User: The target is a probable molybdenum cofactor guanylyltransferase from Eubacteriales: MAVDIKNTGIIILAGGKSSRMGKNKAFLALGELTLVEHIIKMGKGAGINEMILVTNEVKNYEFLDVKVVEDYYPGMGPLAGIHSGLIHSKYLNNFVIPCDMPFVTTDIINKLLLDQSDCQVVVPMMDGKYQPLTAIYTRDCIPFIEQLLKENISKVIKLYDLVKTCYVELKDDASFFNINTPNDYLLAKRYIKEDSRDE

The starting nanobody is: EVQLVESGGGLVQAGGSLRLSCAASGRTSDIFIVGWFRQAPGKERTFVARILWENGSAYYADSVKGRFTISRDNAKNTVYLQMNSLKPEDTAIYYCAALVQGGSGSPKIYWGQGTQVTVSS

Predicted structure:
Amino acid sequence: MAVDIKNTGIIILAGGKSSRMGKNKAFLALGELTLVEHIIKMGKGAGINEMILVTNEVKNYEFLDVKVVEDYYPGMGPLAGIHSGLIHSKYLNNFVIPCDMPFVTTDIINKLLLDQSDCQVVVPMMDGKYQPLTAIYTRDCIPFIEQLLKENISKVIKLYDLVKTCYVELKDDASFFNINTPNDYLLAKRYIKEDSRDE
Amino acid sequence: EVQLVESGGGLVQAGGSLRLSCAASGRTSDIFIVGWFRQAPGKERTFVARILWENGSAYYADSVKGRFTISRDNAKNTVYLQMNSLKPEDTAIYYCAALVQGGSGSPKIYWGQGTQVTVSS
Repeated sequence: MAVDIKNTGIIILAGGKSSRMGKNKAFLALGELTLVEHIIKMGKGAGINEMILVTNEVKNYEFLDVKVVEDYYPGMGPLAGIHSGLIHSKYLNNFVIPCDMPFVTTDIINKLLLDQSDCQVVVPMMDGKYQPLTAIYTRDCIPFIEQLLKENISKVIKLYDLVKTCYVELKDDASFFNINTPNDYLLAKRYIKEDSRDE
Repeated sequence: EVQLVESGGGLVQAGGSLRLSCAASGRTSDIFIVGWFRQAPGKERTFVARILWENGSAYYADSVKGRFTISRDNAKNTVYLQMNSLKPEDTAIYYCAALVQGGSGSPKIYWGQGTQVTVSS
């Protein structure tokens, strides 16, 4: 592989309002861990030592054993979160993920890293749709992200017009499952319960 | 508004045990997580252990795994930290903390006043 997963950071986007759930999704229990703790466990299991959680509620995340940082451009959505995470990461390549994807696997990261050559973004495509919040961003993106944010442009895919972006076709499966609604949460609870019984 | 009161600290010889208690009162129905942090003299407060309110699942810092056990009284709003095989480096003020979130509001952490644990060599 051209890039070792152990030399890759993880940037966890957390702390946005979760009005559809009525609660902050990061701290929802799923089995023995909260949603965000599942992601941290995955990263540690892969040998990733640089994990950064981005939120504007830094004091409220002290229960987590990761670096927690806030946005330099508050109120500007996920692009501002990616920006802050990249600034604080010591690695060129960083896997960005929202806190509501507890079933993510290292296989996704490895697939994106496998085709990383000279790209500043490596983004999955699933059923013709970009997955910009489950993708690899390099620190080389920082000045271009700052350009967008200073122009009040917060849409992540606008970055792709400014940097070399590689697209990787991936199959939609359980690892990409997002918990957006109470019904999603019930399904996730059933899934993890059935998975543990199959062992 | 959640109030937390710690108890059970004290002086103990290395290798000994202590049990800390954290009694929660007030709006305890909105608690998500209760846990323990510690602050050694001249150092920043660090995570020790937490328990999920919904299902009682525990999580520990690496430095205390296998020695400390966090638990909850199922009939009370009280969390315990059983500390075994204590070492001088466990000497600190131990703080109970609760992560609380009601409705669509932002989560907040409420802190206890702390209880001193001193482990003599």

With each chain numbered sequentially, how does it sit?

Model: All structures and outcomes here are computed predictions, not measurements. The binder's Ile33 and Leu99 lie against target Phe27 and Phe63, with framework Phe37 and Phe47 also around Phe63. In CDR2, Leu52 covers target Ala29 and Leu33. The binder's Arg45, Arg50 and Glu54 form salt bridges with target Glu62, Glu37 and Lys189, respectively.

User: What does V34P/L52H/G103F do?

Model: Besides replacing Leu52, it changes Val34 and Gly103, which graze target Phe63 and Gly22, respectively. Predicted binding is far weaker, so the start remains the template, the design that receives the next mutations. No reliable pose emerges. Histidine may suit the nonpolar patch poorly, though proline or the added ring could also interfere.

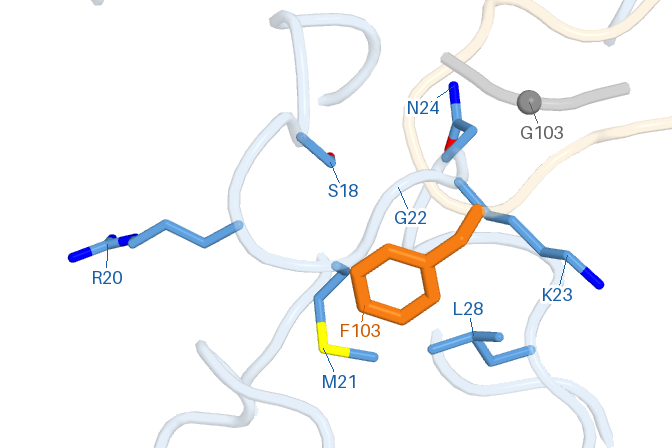
G103F laid onto the earlier pose near target Gly22 and Lys23, with the old residue gray, the new orange and the target blue. Here and below, any dashes link polar atoms that lie close in one sampled model; some don't hold up in repeat predictions, and the text doesn't count them.

User: And F32L/I33V/I109Q?

Model: Phe32 touches target Lys23 and Phe27, Ile33 both target phenylalanines, and Ile109 target Asn60 and Phe63. This mutant scores above the template and replaces it. Leu32 has no steady contact, Val33 keeps both rings, and Glu54 loses its salt bridge. Gln109 still meets target Phe63 while hydrogen bonding to Glu62 and the Lys59 backbone. An amide plausibly suits this polar rim, but its contribution isn't isolated.

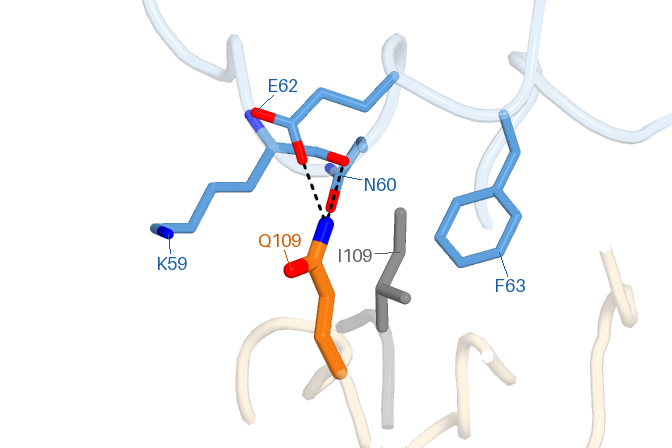
I109Q beside target Lys59, Asn60, Glu62 and Phe63.

User: What about L52N/S57G/L99M?

Model: Leu52 now rests on target Ala29 and Thr34, Ser57 on target Glu32, and Leu99 on target Phe27, Asn60 and Phe63. The calculation strongly disfavors the mutant and cannot place it confidently. Losing nonpolar packing at 52 is one possible cause.

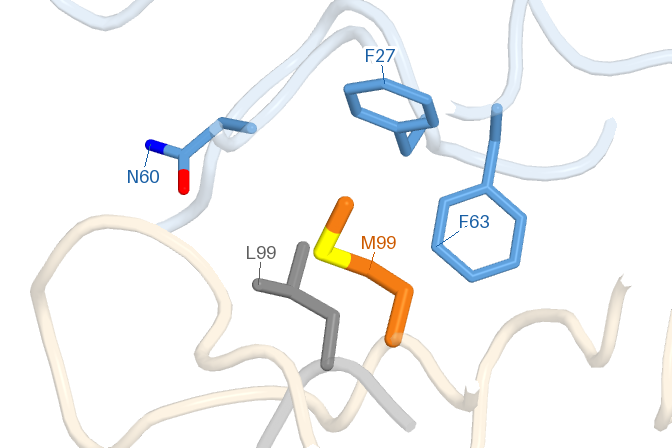
L99M with target Phe27, Asn60 and Phe63.

User: How does E54G/N55G/S57G fare?

Model: Glu54 skims target Phe27 and Tyr185, Asn55 hydrogen bonds to the target's Gly31 backbone, and Ser57 meets target Glu32. Predicted binding is weaker. Gly54 and Gly55 make no lasting contact, and Gly57 hardly reaches Glu32. Three glycines probably loosen the loop as well as removing its side chains.

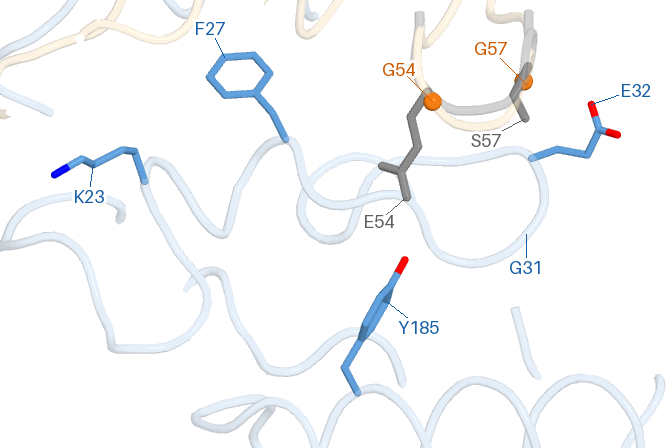
S57G and E54G near target Phe27, Glu32 and Tyr185.

User: What happens with E54D/L99S/Q109D?

Model: Glu54 is peripheral here, Leu99 spans both target phenylalanines, and Gln109 hydrogen bonds to target Lys59 and Glu62. The mutant scores far below the template. Asp54 has no steady partner, Ser99 keeps only target Phe63, and Asp109 sits close to target Glu62. Charge repulsion and thinner hydrophobic packing likely both matter.

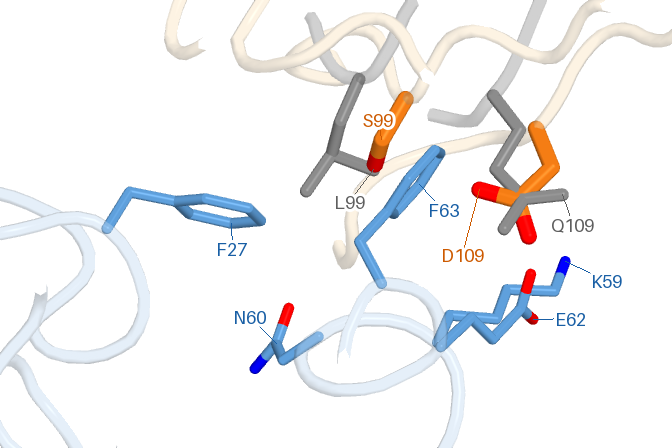
Q109D and L99S near target Phe27, Glu62 and Phe63.

User: And G35T/E54D/P107S?

Model: Gly35 grazes target Phe63, Glu54 skims target Phe27 and Tyr185, and Pro107 leans on target Asn60. The calculation disfavors it. Thr35 reaches Phe63, Asp54 stays marginal, and Ser107 hydrogen bonds to target Asn24 and Asn60. However, Val33 loses both target rings, suggesting that a side chain at 35 crowds out existing packing.

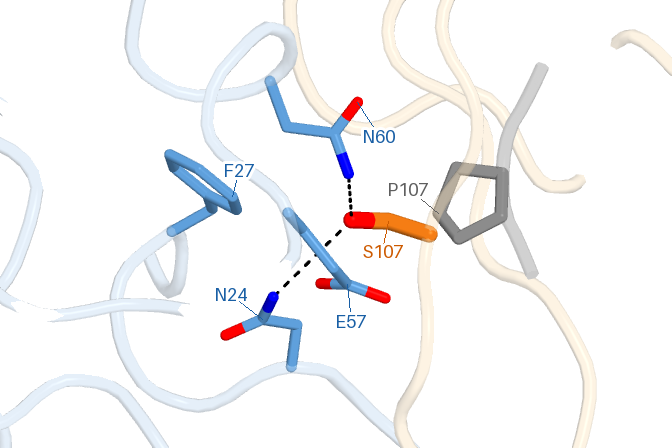
P107S beside target Asn24 and Asn60.

User: What does Y59D/A97P/L99I do?

Model: Tyr59 lies on target Leu33 and Glu37, Ala97 on target Phe63, and Leu99 on target Phe27, Asn60 and Phe63. Predicted binding is weaker. The pose shifts, although Pro97 keeps Phe63 and Ile99 both rings. Asp59 ends up near target Glu37, so repulsion between the acids may contribute.

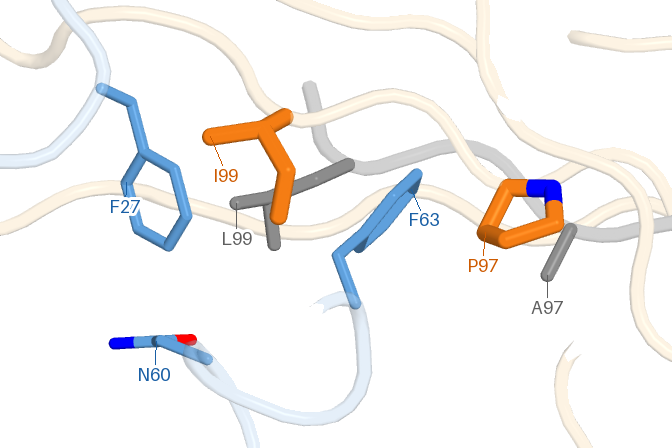
L99I and A97P with target Phe27, Asn60 and Phe63.

User: How about V33W/E54Q/Y59L?

Model: Val33 touches both target phenylalanines, Glu54 makes only glancing contact, and Tyr59 covers target Leu33 and Glu37. This one scores below the template. In a shifted pose, Trp33 keeps only target Phe63 and Leu59 scarcely reaches Glu37. Gln54 meets target Ala29 and hydrogen bonds to Tyr185, apparently too little to offset the lost packing.

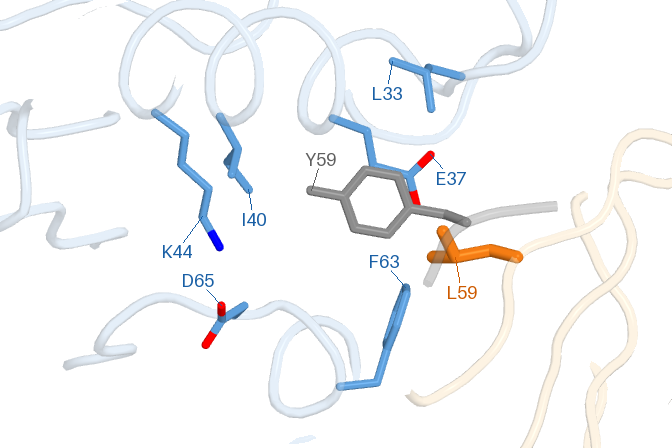
Y59L near target Leu33 and Glu37.

User: And V33W/R50Y/N55A?

Model: Val33 sits against the two target rings, Arg50 pairs with target Glu37, and Asn55 bonds to the target's Gly31 backbone. Predicted binding is far weaker, with no dependable pose. Tyrosine cannot supply the salt bridge, nor alanine the side-chain hydrogen bond, and tryptophan may be too large. Any of these could be responsible.

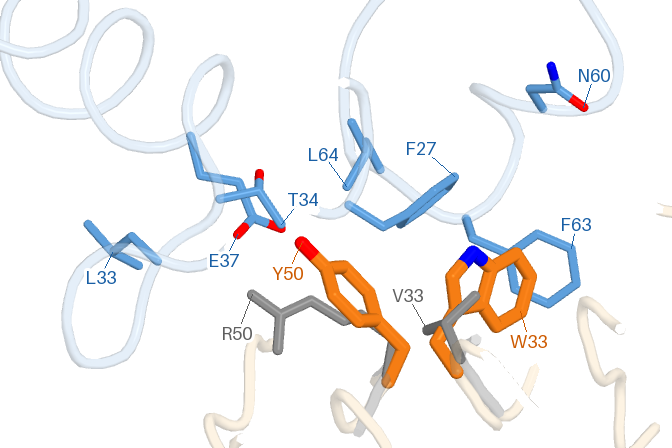
R50Y and V33W laid onto the earlier pose near target Phe27, Glu37 and Phe63.

User: What comes of L99V/Q101M?

Model: Leu99 contacts target Phe27, Asn60 and Phe63, while Gln101 only brushes target Asn24. The mutant scores far above the template and takes its place. Val99 keeps both rings, and Met101 lies against target Lys23. Elsewhere, Leu32 gains target Phe27, Arg50 target Phe63, and Leu52 target Leu33, though some contacts go. Compact valine may let the surfaces settle together, and methionine may suit lysine's hydrocarbon stem, but their effects cannot be separated.

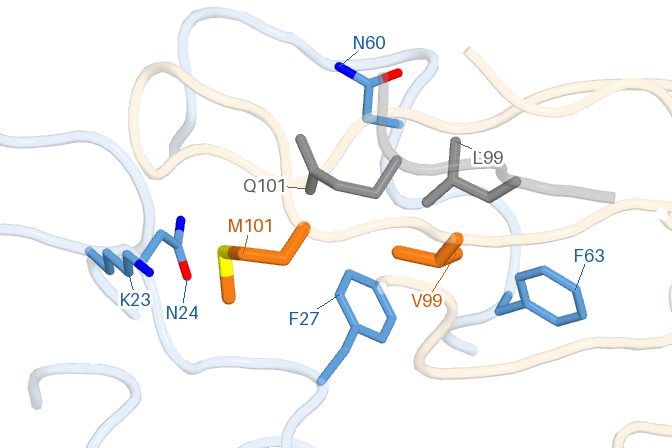
L99V and Q101M with target Lys23, Phe27 and Phe63.

User: What about L32E/E54D/K108L?

Model: In this template Leu32 touches target Phe27, and Lys108 grazes target Asn60. Glu54 meets target Ala29, hydrogen bonds to Tyr185 and pairs with Lys189. The mutant is strongly disfavored by the calculation, and its placement is uncertain. A charge against Phe27 could be costly, and the shorter aspartate may miss its partners.

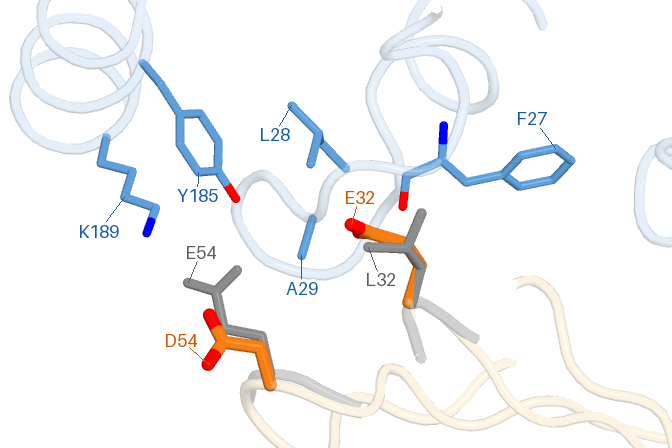
E54D and L32E laid onto the earlier pose near target Phe27, Tyr185 and Lys189.

User: And L52W/E54R/K108R?

Model: Leu52 covers target Ala29 and Leu33, Glu54 pairs with target Lys189, and Lys108 is barely involved. Predicted binding is far weaker. Without a trustworthy pose the reasons are tentative: tryptophan may overfill the patch, and Arg54 would bring positive charge toward Lys189.

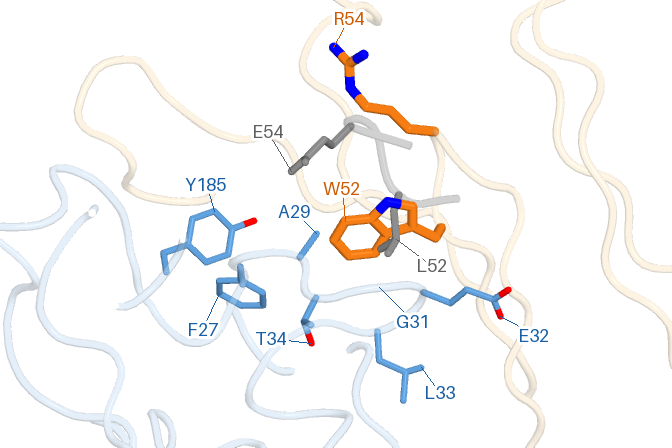
L52W and E54R near target Ala29, Leu33 and Tyr185.

User: How does E54Y/S57Y/Q109Y fare?

Model: Glu54 engages target Tyr185 and Lys189, and Ser57 target Glu32. Gln109 touches target Phe63 and hydrogen bonds with Asn60 and the Glu62 backbone. The mutant scores far below the template and finds no convincing pose. Bulky rings may not fit where these smaller polar residues sit.

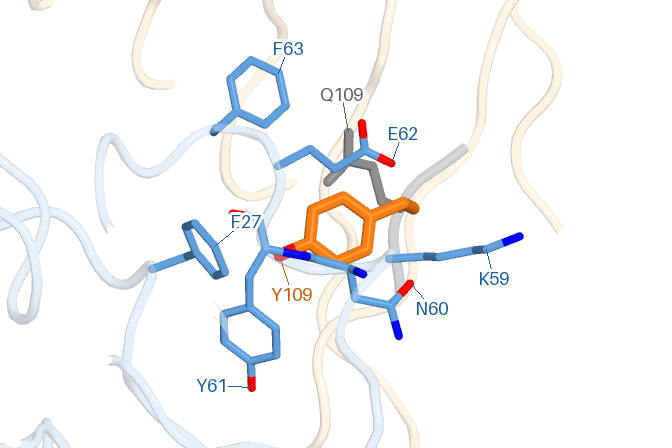
Q109Y laid onto the earlier pose beside target Asn60, Glu62 and Phe63.

User: What does G35F/G105W do?

Model: Gly35 just reaches target Phe63, and Gly105 shares a backbone-to-backbone hydrogen bond with target Asn24. The calculation strongly disfavors the pair. Phe35 presses on Phe63, and Trp105 spreads over target Lys25, Leu28, Thr181, Pro182 and Tyr185. Yet Phe37 loses target Glu62, and Val33 loses both rings, as it does with Thr35. The added bulk seems to displace more useful contacts.

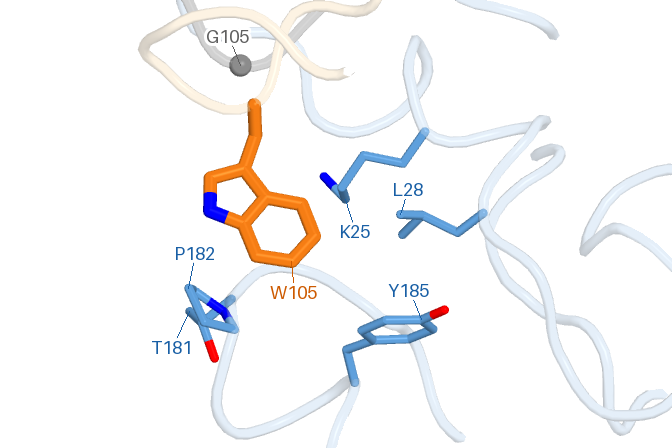
G105W near target Lys25, Leu28 and Tyr185, with the old binder laid onto the new pose.

User: And L32F/S57W/P107S?

Model: Leu32 touches target Phe27, and Ser57 target Glu32. Pro107 nestles among target Asn24, Phe27 and Tyr61, its backbone bonding to Asn60. Predicted binding is far weaker, and there is no reliable pose to explain why. Serine may give up nonpolar packing, or tryptophan may crowd CDR2.

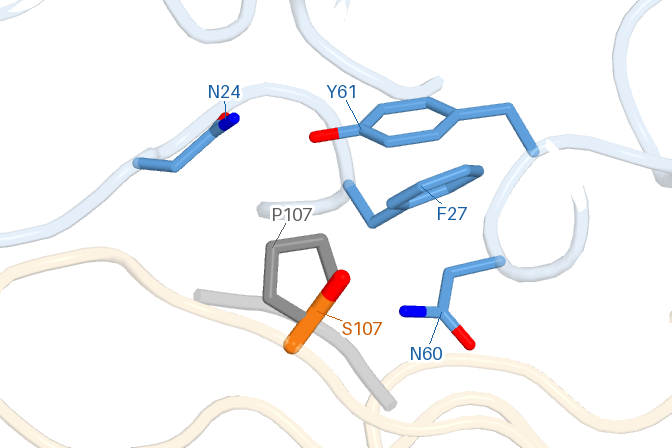
P107S laid onto the earlier pose among target Asn24, Phe27, Asn60 and Tyr61.

User: What about V34A/L52I/P107I?

Model: Val34 grazes target Phe63, Leu52 covers target Ala29 and Leu33, and Pro107 meets target Asn24, Phe27 and Tyr61. The calculation favors this mutant, which becomes the template. Ala34 stays marginal, Ile52 adds target Thr34, and Ile107 adds packing against target Asn60 while keeping the backbone hydrogen bond. Glu54 loses its bond to target Tyr185. Fuller aliphatic packing may explain the gain, though no mutation is tested alone.

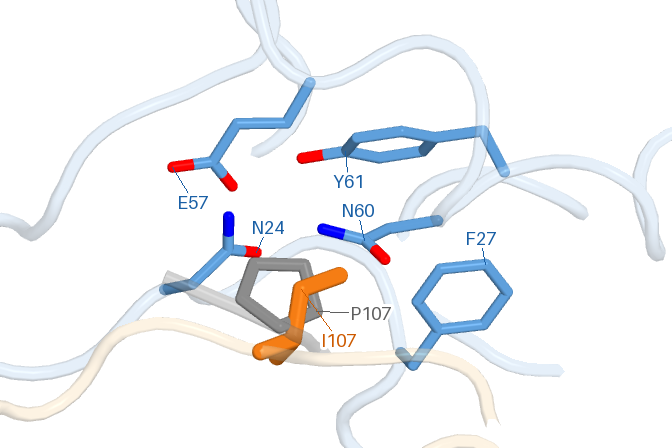
P107I among target Asn24, Phe27, Asn60 and Tyr61.

User: Which design comes out best overall?

Model: The current template, which carries F32L/I33V/V34A/L52I/L99V/Q101M/P107I/I109Q. Its predicted binding is far stronger than the start's, and its interface is modelled confidently.

Its sequence is: EVQLVESGGGLVQAGGSLRLSCAASGRTSDILVAGWFRQAPGKERTFVARIIWENGSAYYADSVKGRFTISRDNAKNTVYLQMNSLKPEDTAIYYCAAVVMGGSGSIKQYWGQGTQVTVSS

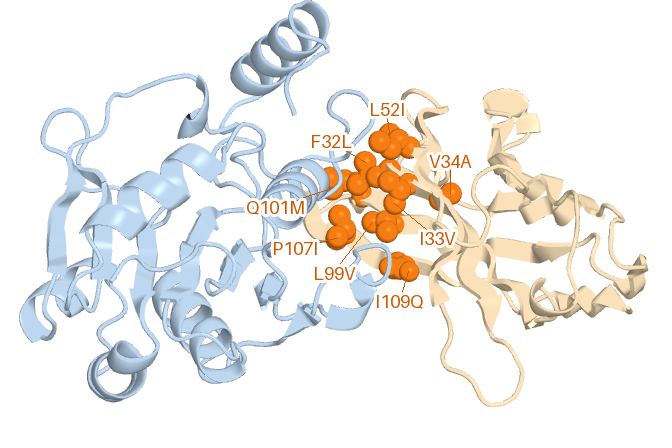
The final complex, with the target pale blue, the binder pale orange and side chains that differ from the start as orange spheres.

User: So what does this target want from a binder?

Model: The mutations come in groups, so preferences at single positions are inferences. The predictions favor modest aliphatic side chains around target Phe27 and Phe63: the binder's Leu32, Val33, Ala97, Val99 and Ile107, backed by framework Phe37 and Phe47. They also favor leucine or isoleucine at 52 over target Ala29 and Leu33, and Met101 against target Lys23.

Around that core, the favored design matches charges, with Arg45 at target Glu62, Arg50 at target Glu37 and Glu54 at target Lys189. The binder's Asn55, Gly105 and Gln109 supply hydrogen bonds to the target backbone, and Ser57 stays small beside target Glu32.

The predictions disfavor mutants that put acids at binder positions 59 or 109, near the target's glutamates, or that replace Glu54, fill CDR2 with glycine, or make 52, 99 or 107 polar. They also disfavor those with a side chain at 35 or large rings at 33, 52, 57 or 109. Extra contacts appear to help only when the packing on the two target phenylalanines survives.